# Interface mutations in a minibinder against the phenylalanine--tRNA ligase FDX-ACB domain

The target is the FDX-ACB domain of the phenylalanine--tRNA ligase beta subunit from Helicobacter pylori.

Target sequence: SIYPSSVRDLTLIIDENTAFSGIKKALKDAQIPNLSEILPLDIFKESNNSIALSVRCVIHSLEKTLNDEEVNSAVQKALEILEKEFNARLK

Starting binder sequence: MVTVEVKREGNILIFLVKLSTGQENEATVNLDDGETKTRMLKPSDTDNPEDYDIAGDLLKEAIKEHSPLSDNLAEMVAQIIVTRIKVAYAKSQ

Predicted complex (target, then binder):
């Protein structure tokens, strides 16, 4: 593609038994515009059956270069799904 | 063609991941806190996307055989290592 990708990294506190495949499926099913991938980057034990999970959101459009507001909108939509469906919260 | 060797030193797991393309990466996992580190030992000119699925499976099984981590945590750690190997390849180009 001739249009650049943007990346945004998030660190989430999430249940230690969360299946990453479930996260990928939930975000795919939500059909968030411009969200191309979510990649796990790091894990740390947090406490009390929770982990700190760092993820990379890859945001890209085949039609144009995205501005920061469009990238941030995609990330915010992803975060809302993760909070609602997995009880994740930003660290 | 894809191989994963593992050894355990205390609560640190150490992996040597060799891909079909000749790329080699070392990965370590600290079982006390989950800290994961990777280091590219040998680059390659190309990658083979199928290698990443195979490496992920081998890493997950090695983690399960050498630690008490649950299936989901072992998968998570394996996918983190694979992701870092992909990023290291892209950065090396």
């Amino acid at each position: 593609s001739i249009y650049p990708s943007s990346v945004r990294d998030l660190t989430l506190i999430i249940d230690e038994n969360t299946a990453f495949s479930g996260i990928k499926k939930a975000l795919k099913d939500a059909q968030i515009p411009n969200l191309s991938e979510i990649l796990p980057l790091d894990i740390f034990k947090e406490s009390n059956n929770s982990i700190a999970l760092s993820v990379r959101c890859v945001i890209h459009s085949l039609e144009k270069t995205l501005n920061d507001e469009e990238v941030n909108s995609a990330v915010q939509k992803a975060l809302e799904i993760l909070e609602k469906e997995f009880n994740a919260r930003l660290k | 063609m894809v191989t994963v060797e593992v050894k355990r030193e205390g609560n640190i797991l150490i992996f040597l991941v060799k891909l079909s393309t000749g790329q080699e990466n070392e990965a370590t996992v600290n079982l006390d806190d989950g800290e994961t580190k990777t280091r590219m030992l040998k680059p390659s000119d190309t990658d083979n996307p199928e290698d990443y699925d195979i490496a992920g499976d081998l890493l997950k099984e090695a983690i399960k055989e050498h630690s008490p981590l649950s299936d989901n945590l072992a998968e998570m750690v394996a996918q983190i290592i694979v992701t870092r190997i992909k990023v290291a390849y892209a950065k090396s180009q």

All structures and binding outcomes described here come from computation, not from experiment.

## Helix 2 and the loop before strand 4

The model suggests that D33T/I80T leaves affinity about where it was, so the starting design remains the parent, the best design so far. Binder loop residue 33 keeps its backbone hydrogen bond with target Lys45. On helix 2, Ile80 lies against target Pro40, Leu41, Asp42 and Ile43, whereas the smaller Thr80 retains only Leu41. New contacts appear elsewhere, including those of binder Gln79 and Thr83 with target Pro40.

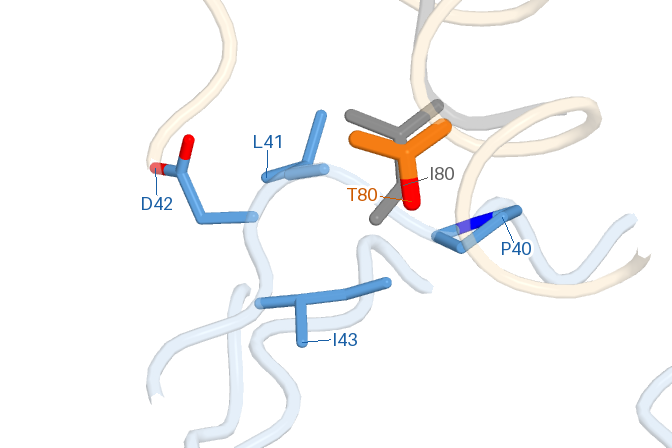
I80T beside target Pro40 to Ile43, with the old side chain gray, the new one orange and target residues blue. Throughout, dashed lines are the polar contacts of just the one model drawn; the discussion ignores those that don't recur across predictions.

For D33T alone, the predicted binding verdict is favorable, and this variant becomes the parent. The backbone bond to target Lys45 is unchanged, so the contacts do not explain the gain. Comparison with the first round implies that I80T offsets the benefit in that setting.

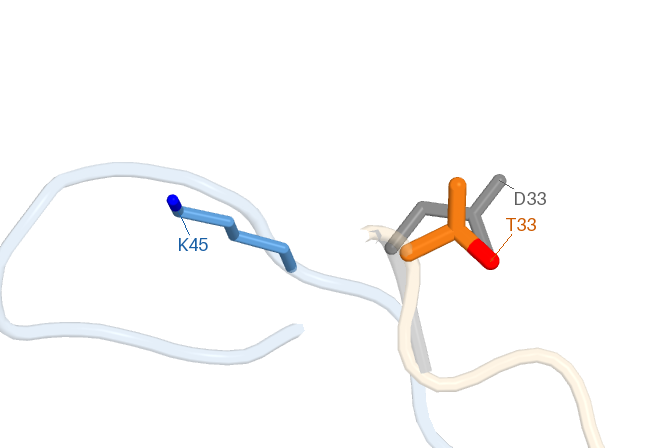
D33T beside target Lys45.

## Along helix 2

With N72D, the binder is expected to hold the target far less avidly. Both side chains rest against target Asn17, Thr18 and Ala19, but only Asn72 hydrogen-bonds to the Asn17 backbone. A likely reason is that an amide can donate a hydrogen bond, which a charged carboxylate cannot.

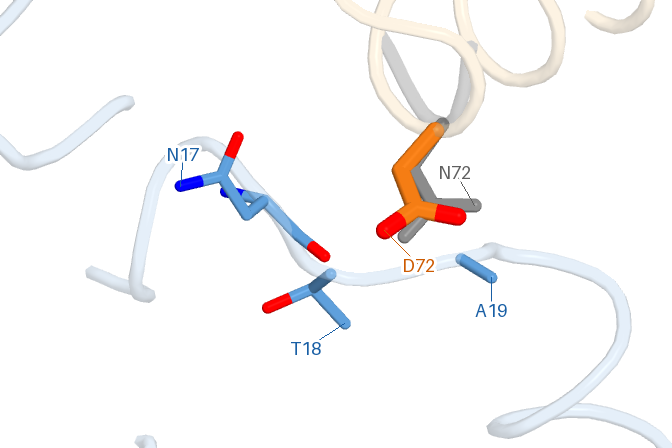
N72D beside target Asn17, Thr18 and Ala19.

The model suggests that S70N/Q79V leaves affinity much lower. Binder loop residue 70 still hydrogen-bonds to target Asn17, and Val79 settles against target Pro40, which Gln79 only grazes. However, binder Thr83 loses its hydrogen bond to the Pro40 backbone. That loss may contribute, but the round does not separate the two mutations.

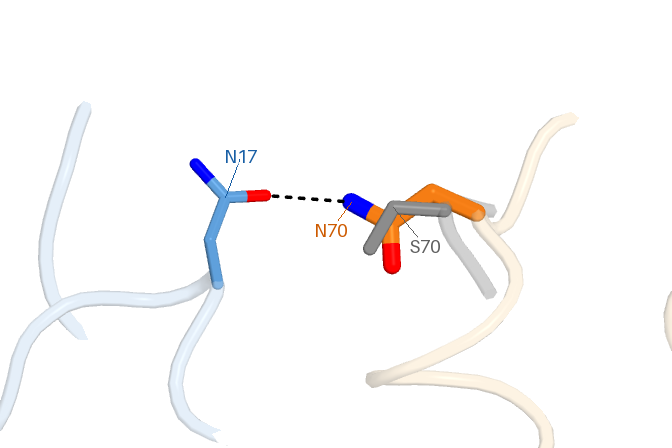
S70N beside target Asn17.

For M76Q, the computed binding verdict is strongly unfavorable. In the parent, Met76 lies against the hydrophobic target residues Phe20 and Leu53. The variant cannot be placed reliably on the target, so its contacts are unknown, but a polar amide plausibly suits this nonpolar patch poorly.

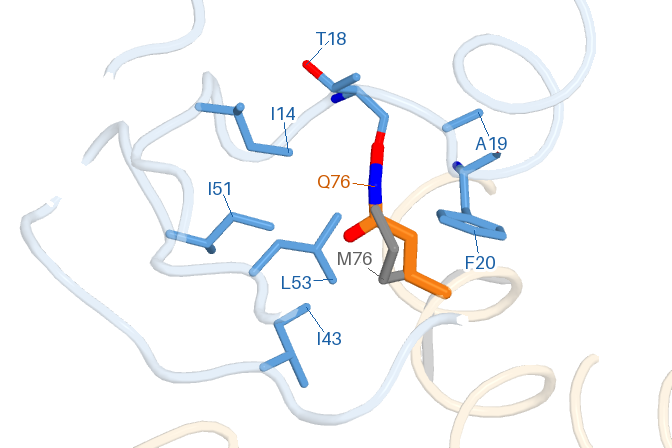
M76Q with surrounding target residues, including Phe20, Ile43, Ile51 and Leu53.

With T83M, the binder is predicted to bind far less avidly. Thr83 touches target Leu39 and hydrogen-bonds to the Pro40 backbone. Methionine spreads over target Leu39, Pro40 and Leu41 without that bond, and binder Met76 gains target Ile51. The wider contact does not help, perhaps because this site accommodates a long side chain poorly.

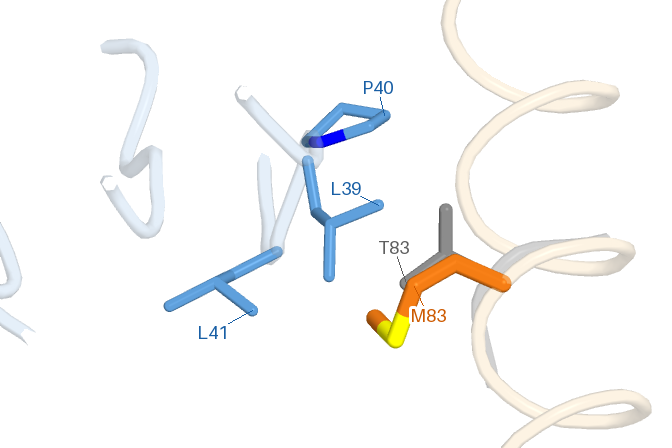
T83M beside target Leu39, Pro40 and Leu41.

Modelled affinity is lower after E75D. Binder Glu75 hydrogen-bonds to the backbone of target Phe20, while Asp75 makes no lasting contact with the target. The charge is the same, so the loss probably reflects the reach of a side chain shorter by one methylene group.

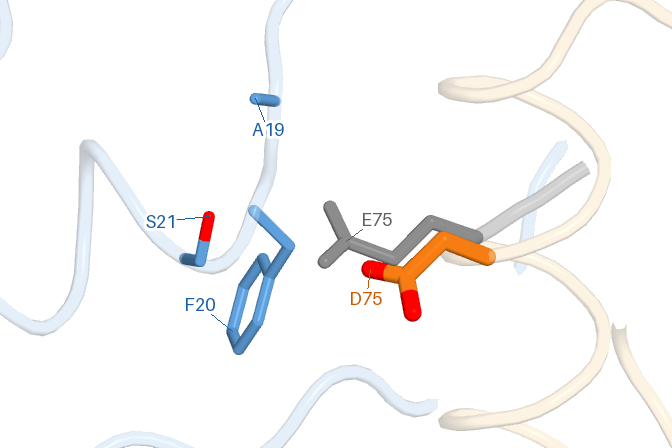
E75D beside target Ala19, Phe20 and Ser21.

For I80L, the predicted effect on binding is strongly unfavorable. Leu80 keeps target Leu41 and Asp42 but gives up Pro40 and Ile43. Binder Thr83 also loses its bond to the Pro40 backbone, although Met76 picks up target Thr18. Leucine matches isoleucine in size, which points to shape: branching at the beta carbon may fit this target strand better.

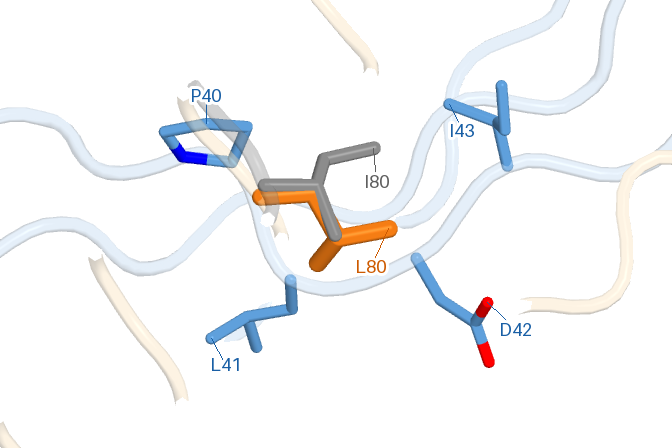
I80L beside target Pro40, Leu41, Asp42 and Ile43.

## Strand 4 and the charged interface residues

With G34L, the binder may well bind more avidly, according to the model, and the mutation joins D33T in the parent. Gly34, on strand 4, only brushes target Ile43, whereas Leu34 lies against both Ile43 and Lys45. The gain probably comes from placing nonpolar surface where there was no side chain.

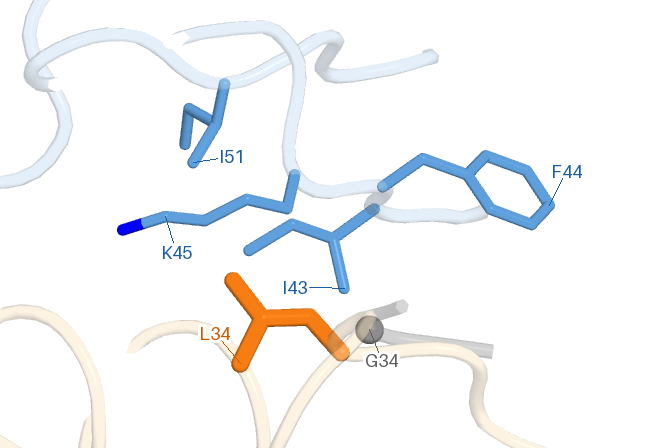
G34L beside target Ile43, Phe44, Lys45 and Ile51.

The model suggests that E75F leaves affinity below that of the new parent. The ring contacts target Phe20 but cannot make the glutamate's hydrogen bond to its backbone. Binder Asn72 also shifts, trading its bond to the target Asn17 backbone for bonds to Glu16 and Thr18, and no longer nestling against Thr18 and Ala19. Together with E75D, this suggests that position 75 needs both length and a hydrogen-bonding tip.

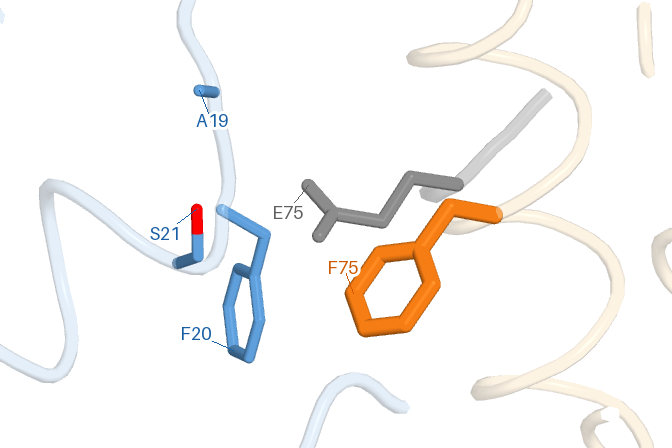
E75F beside target Ala19, Phe20 and Ser21.

For E35A, the computed binding verdict is neutral, and the parent is retained. Glu35 on strand 4 leans on target Phe44, while Ala35 only skims target Ile43. The glutamate's contact therefore seems to contribute little.

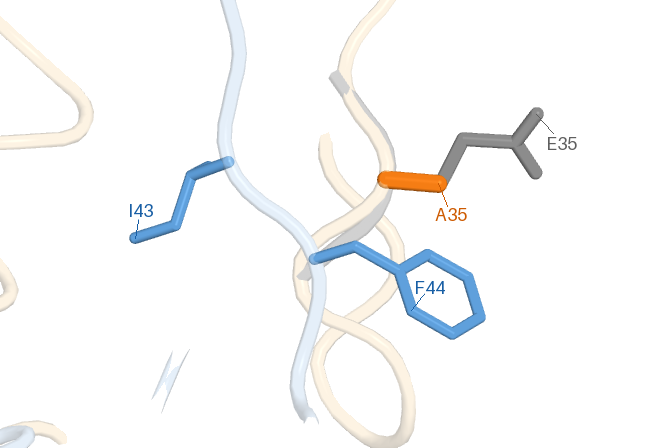
E35A beside target Ile43 and Phe44.

With R84Y on helix 2, the binder is expected to bind much as before, and the mutation is not carried forward. Tyr84 loses the arginine's salt bridge with target Asp42, but still hydrogen-bonds to the Leu41 backbone and now rests against that residue. Binder Thr33 loses its bond to target Lys45, and Glu35 its contact with target Phe44. The ring's packing may compensate for these losses.

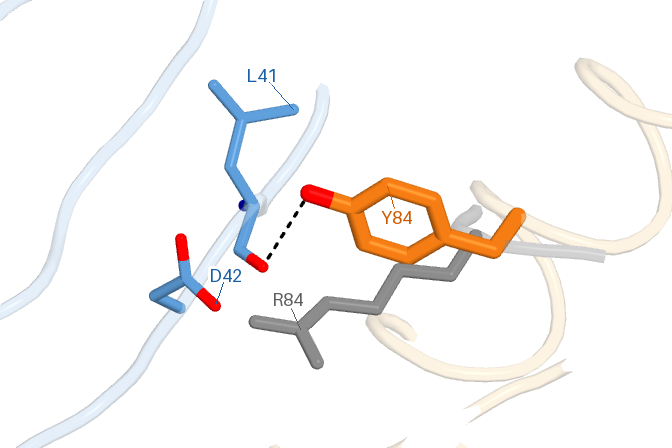
R84Y beside target Leu41 and Asp42.

## Binder positions around the target strand from Leu39 to Lys45

The model suggests that I80K leaves affinity far lower. Ile80 covers target Pro40 to Ile43, whereas Lys80 finds no stable partner and the binder sits differently on the target. A long, charged side chain is probably hard to bury in this closely packed site.

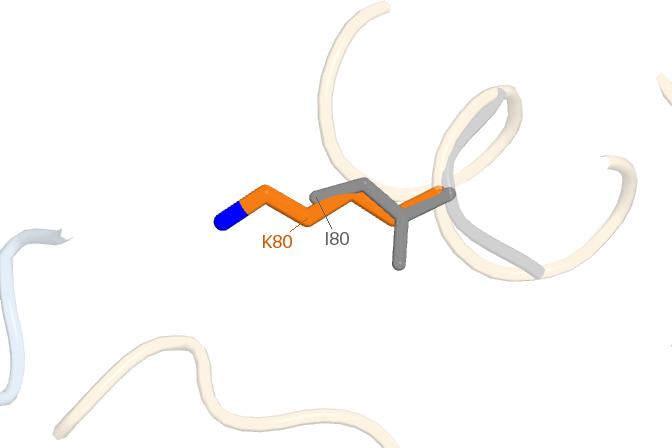
I80K, with the old binder superimposed on the new pose.

For D32E, the predicted binding verdict is neutral, so the parent keeps Asp32. Either acid at this loop position makes only glancing contact with target Lys45. Binder Glu35 loses its contact with target Phe44, again at no evident cost.

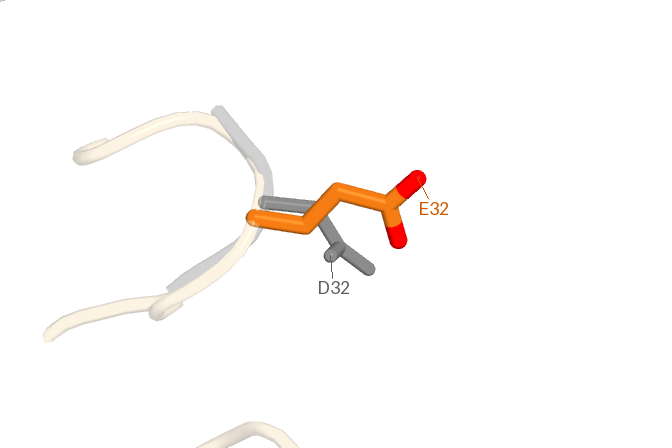
D32E, with no target residue near enough to be drawn.

With I80T/T83G, the binder may well bind more avidly, by the model's estimate, and both mutations enter the parent. Gly83 gives up the threonine's packing and hydrogen bond, and scarcely meets target Pro40 and Leu41. Unlike in the first round, Thr80 keeps the isoleucine's full span from target Pro40 to Ile43. Binder Glu75 adds a bond to the target Ser21 backbone, and Met76 gains target Thr18 and Ile51. Removing the side chain at 83 may let the helix settle closer around the smaller residue 80, but neither mutation can be credited alone.

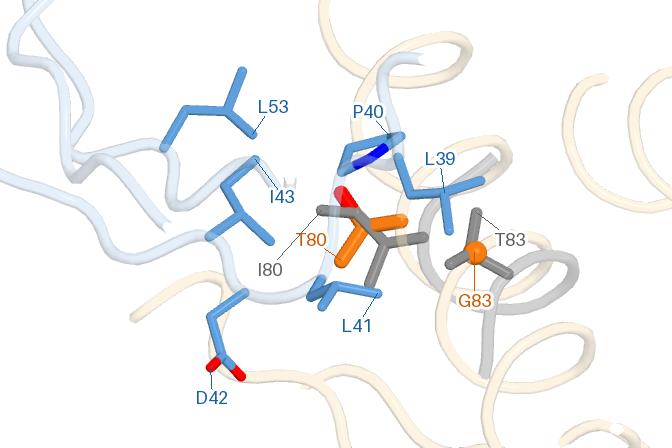
I80T/T83G beside target Leu39 to Ile43 and Leu53.

Modelled affinity falls sharply with G83L/R84L. The pair adds bulk at Gly83 and removes Arg84, which in the parent hydrogen-bonds to the target Leu41 backbone and pairs with Asp42. No dependable bound structure emerges. Crowding at 83 would be consistent with T83M, though losing the polar contacts at 84 could also be responsible.

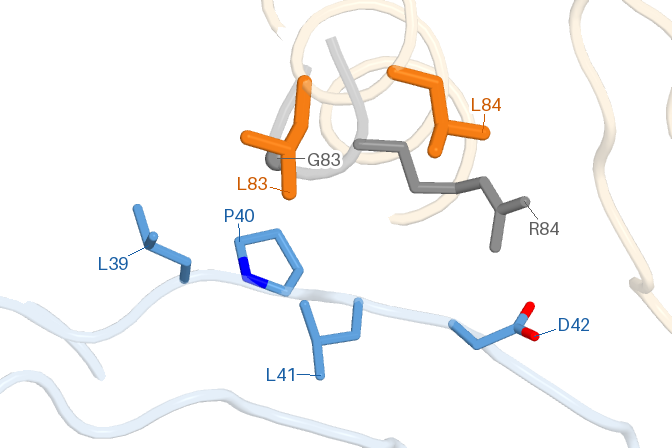
G83L/R84L with target Leu39, Pro40, Leu41 and Asp42.

For T36F/M76Y, the computed binding verdict is strongly unfavorable, and the parent stands. The binder adopts a different placement. Met76 contacts target Thr18, Phe20, Ile43, Ile51 and Leu53, of which Tyr76 keeps only Ile43. On strand 4, Thr36 lightly touches target Leu41 and Ile43, while Phe36 has no persistent contact. A rigid ring may not fit where flexible methionine does, but the effects of the two mutations are not separated.

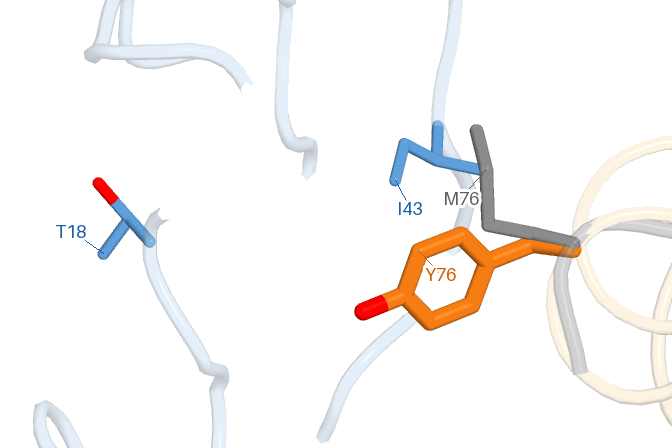
M76Y with target Thr18 and Ile43, the old binder superimposed on the new pose.

## The interface as a whole

The best design carries D33T/G34L/I80T/T83G. It is predicted to bind far better than the starting design, and its interface is modelled with confidence.

Final binder sequence: MVTVEVKREGNILIFLVKLSTGQENEATVNLDTLETKTRMLKPSDTDNPEDYDIAGDLLKEAIKEHSPLSDNLAEMVAQTIVGRIKVAYAKSQ

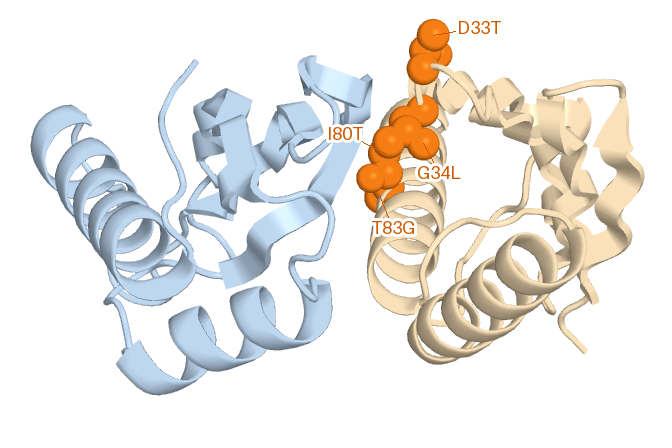
The final complex, with the target pale blue, the binder pale orange and side chains that differ from the start as orange spheres.

The predictions favor an interface carried by binder helix 2. It places a flexible, nonpolar methionine at 76 against target Phe20, Ile43, Ile51 and Leu53, and a beta-branched residue at 80 across target Pro40 to Ile43. Position 83 is best kept small, with Thr80 and Gly83 the best pairing tried.

Polar contacts flank this center. The predictions prefer asparagine at binder position 72 for the target Asn17 backbone, and glutamate at 75 for the target backbone at Phe20 and Ser21. Position 84 accepts arginine or tyrosine, both of which hydrogen-bond to the target Leu41 backbone. Beside the helix, binder Thr33 and Leu34 are favored along target Ile43 to Lys45, while positions 32 and 35 tolerate the mutations tried.

The predictions argue against aspartate at 72, aspartate or phenylalanine at 75, glutamine at 76, leucine or lysine at 80, and bulk at 83. Tyrosine at 76 and leucine at 84 are also suspect, though each is seen only alongside another mutation.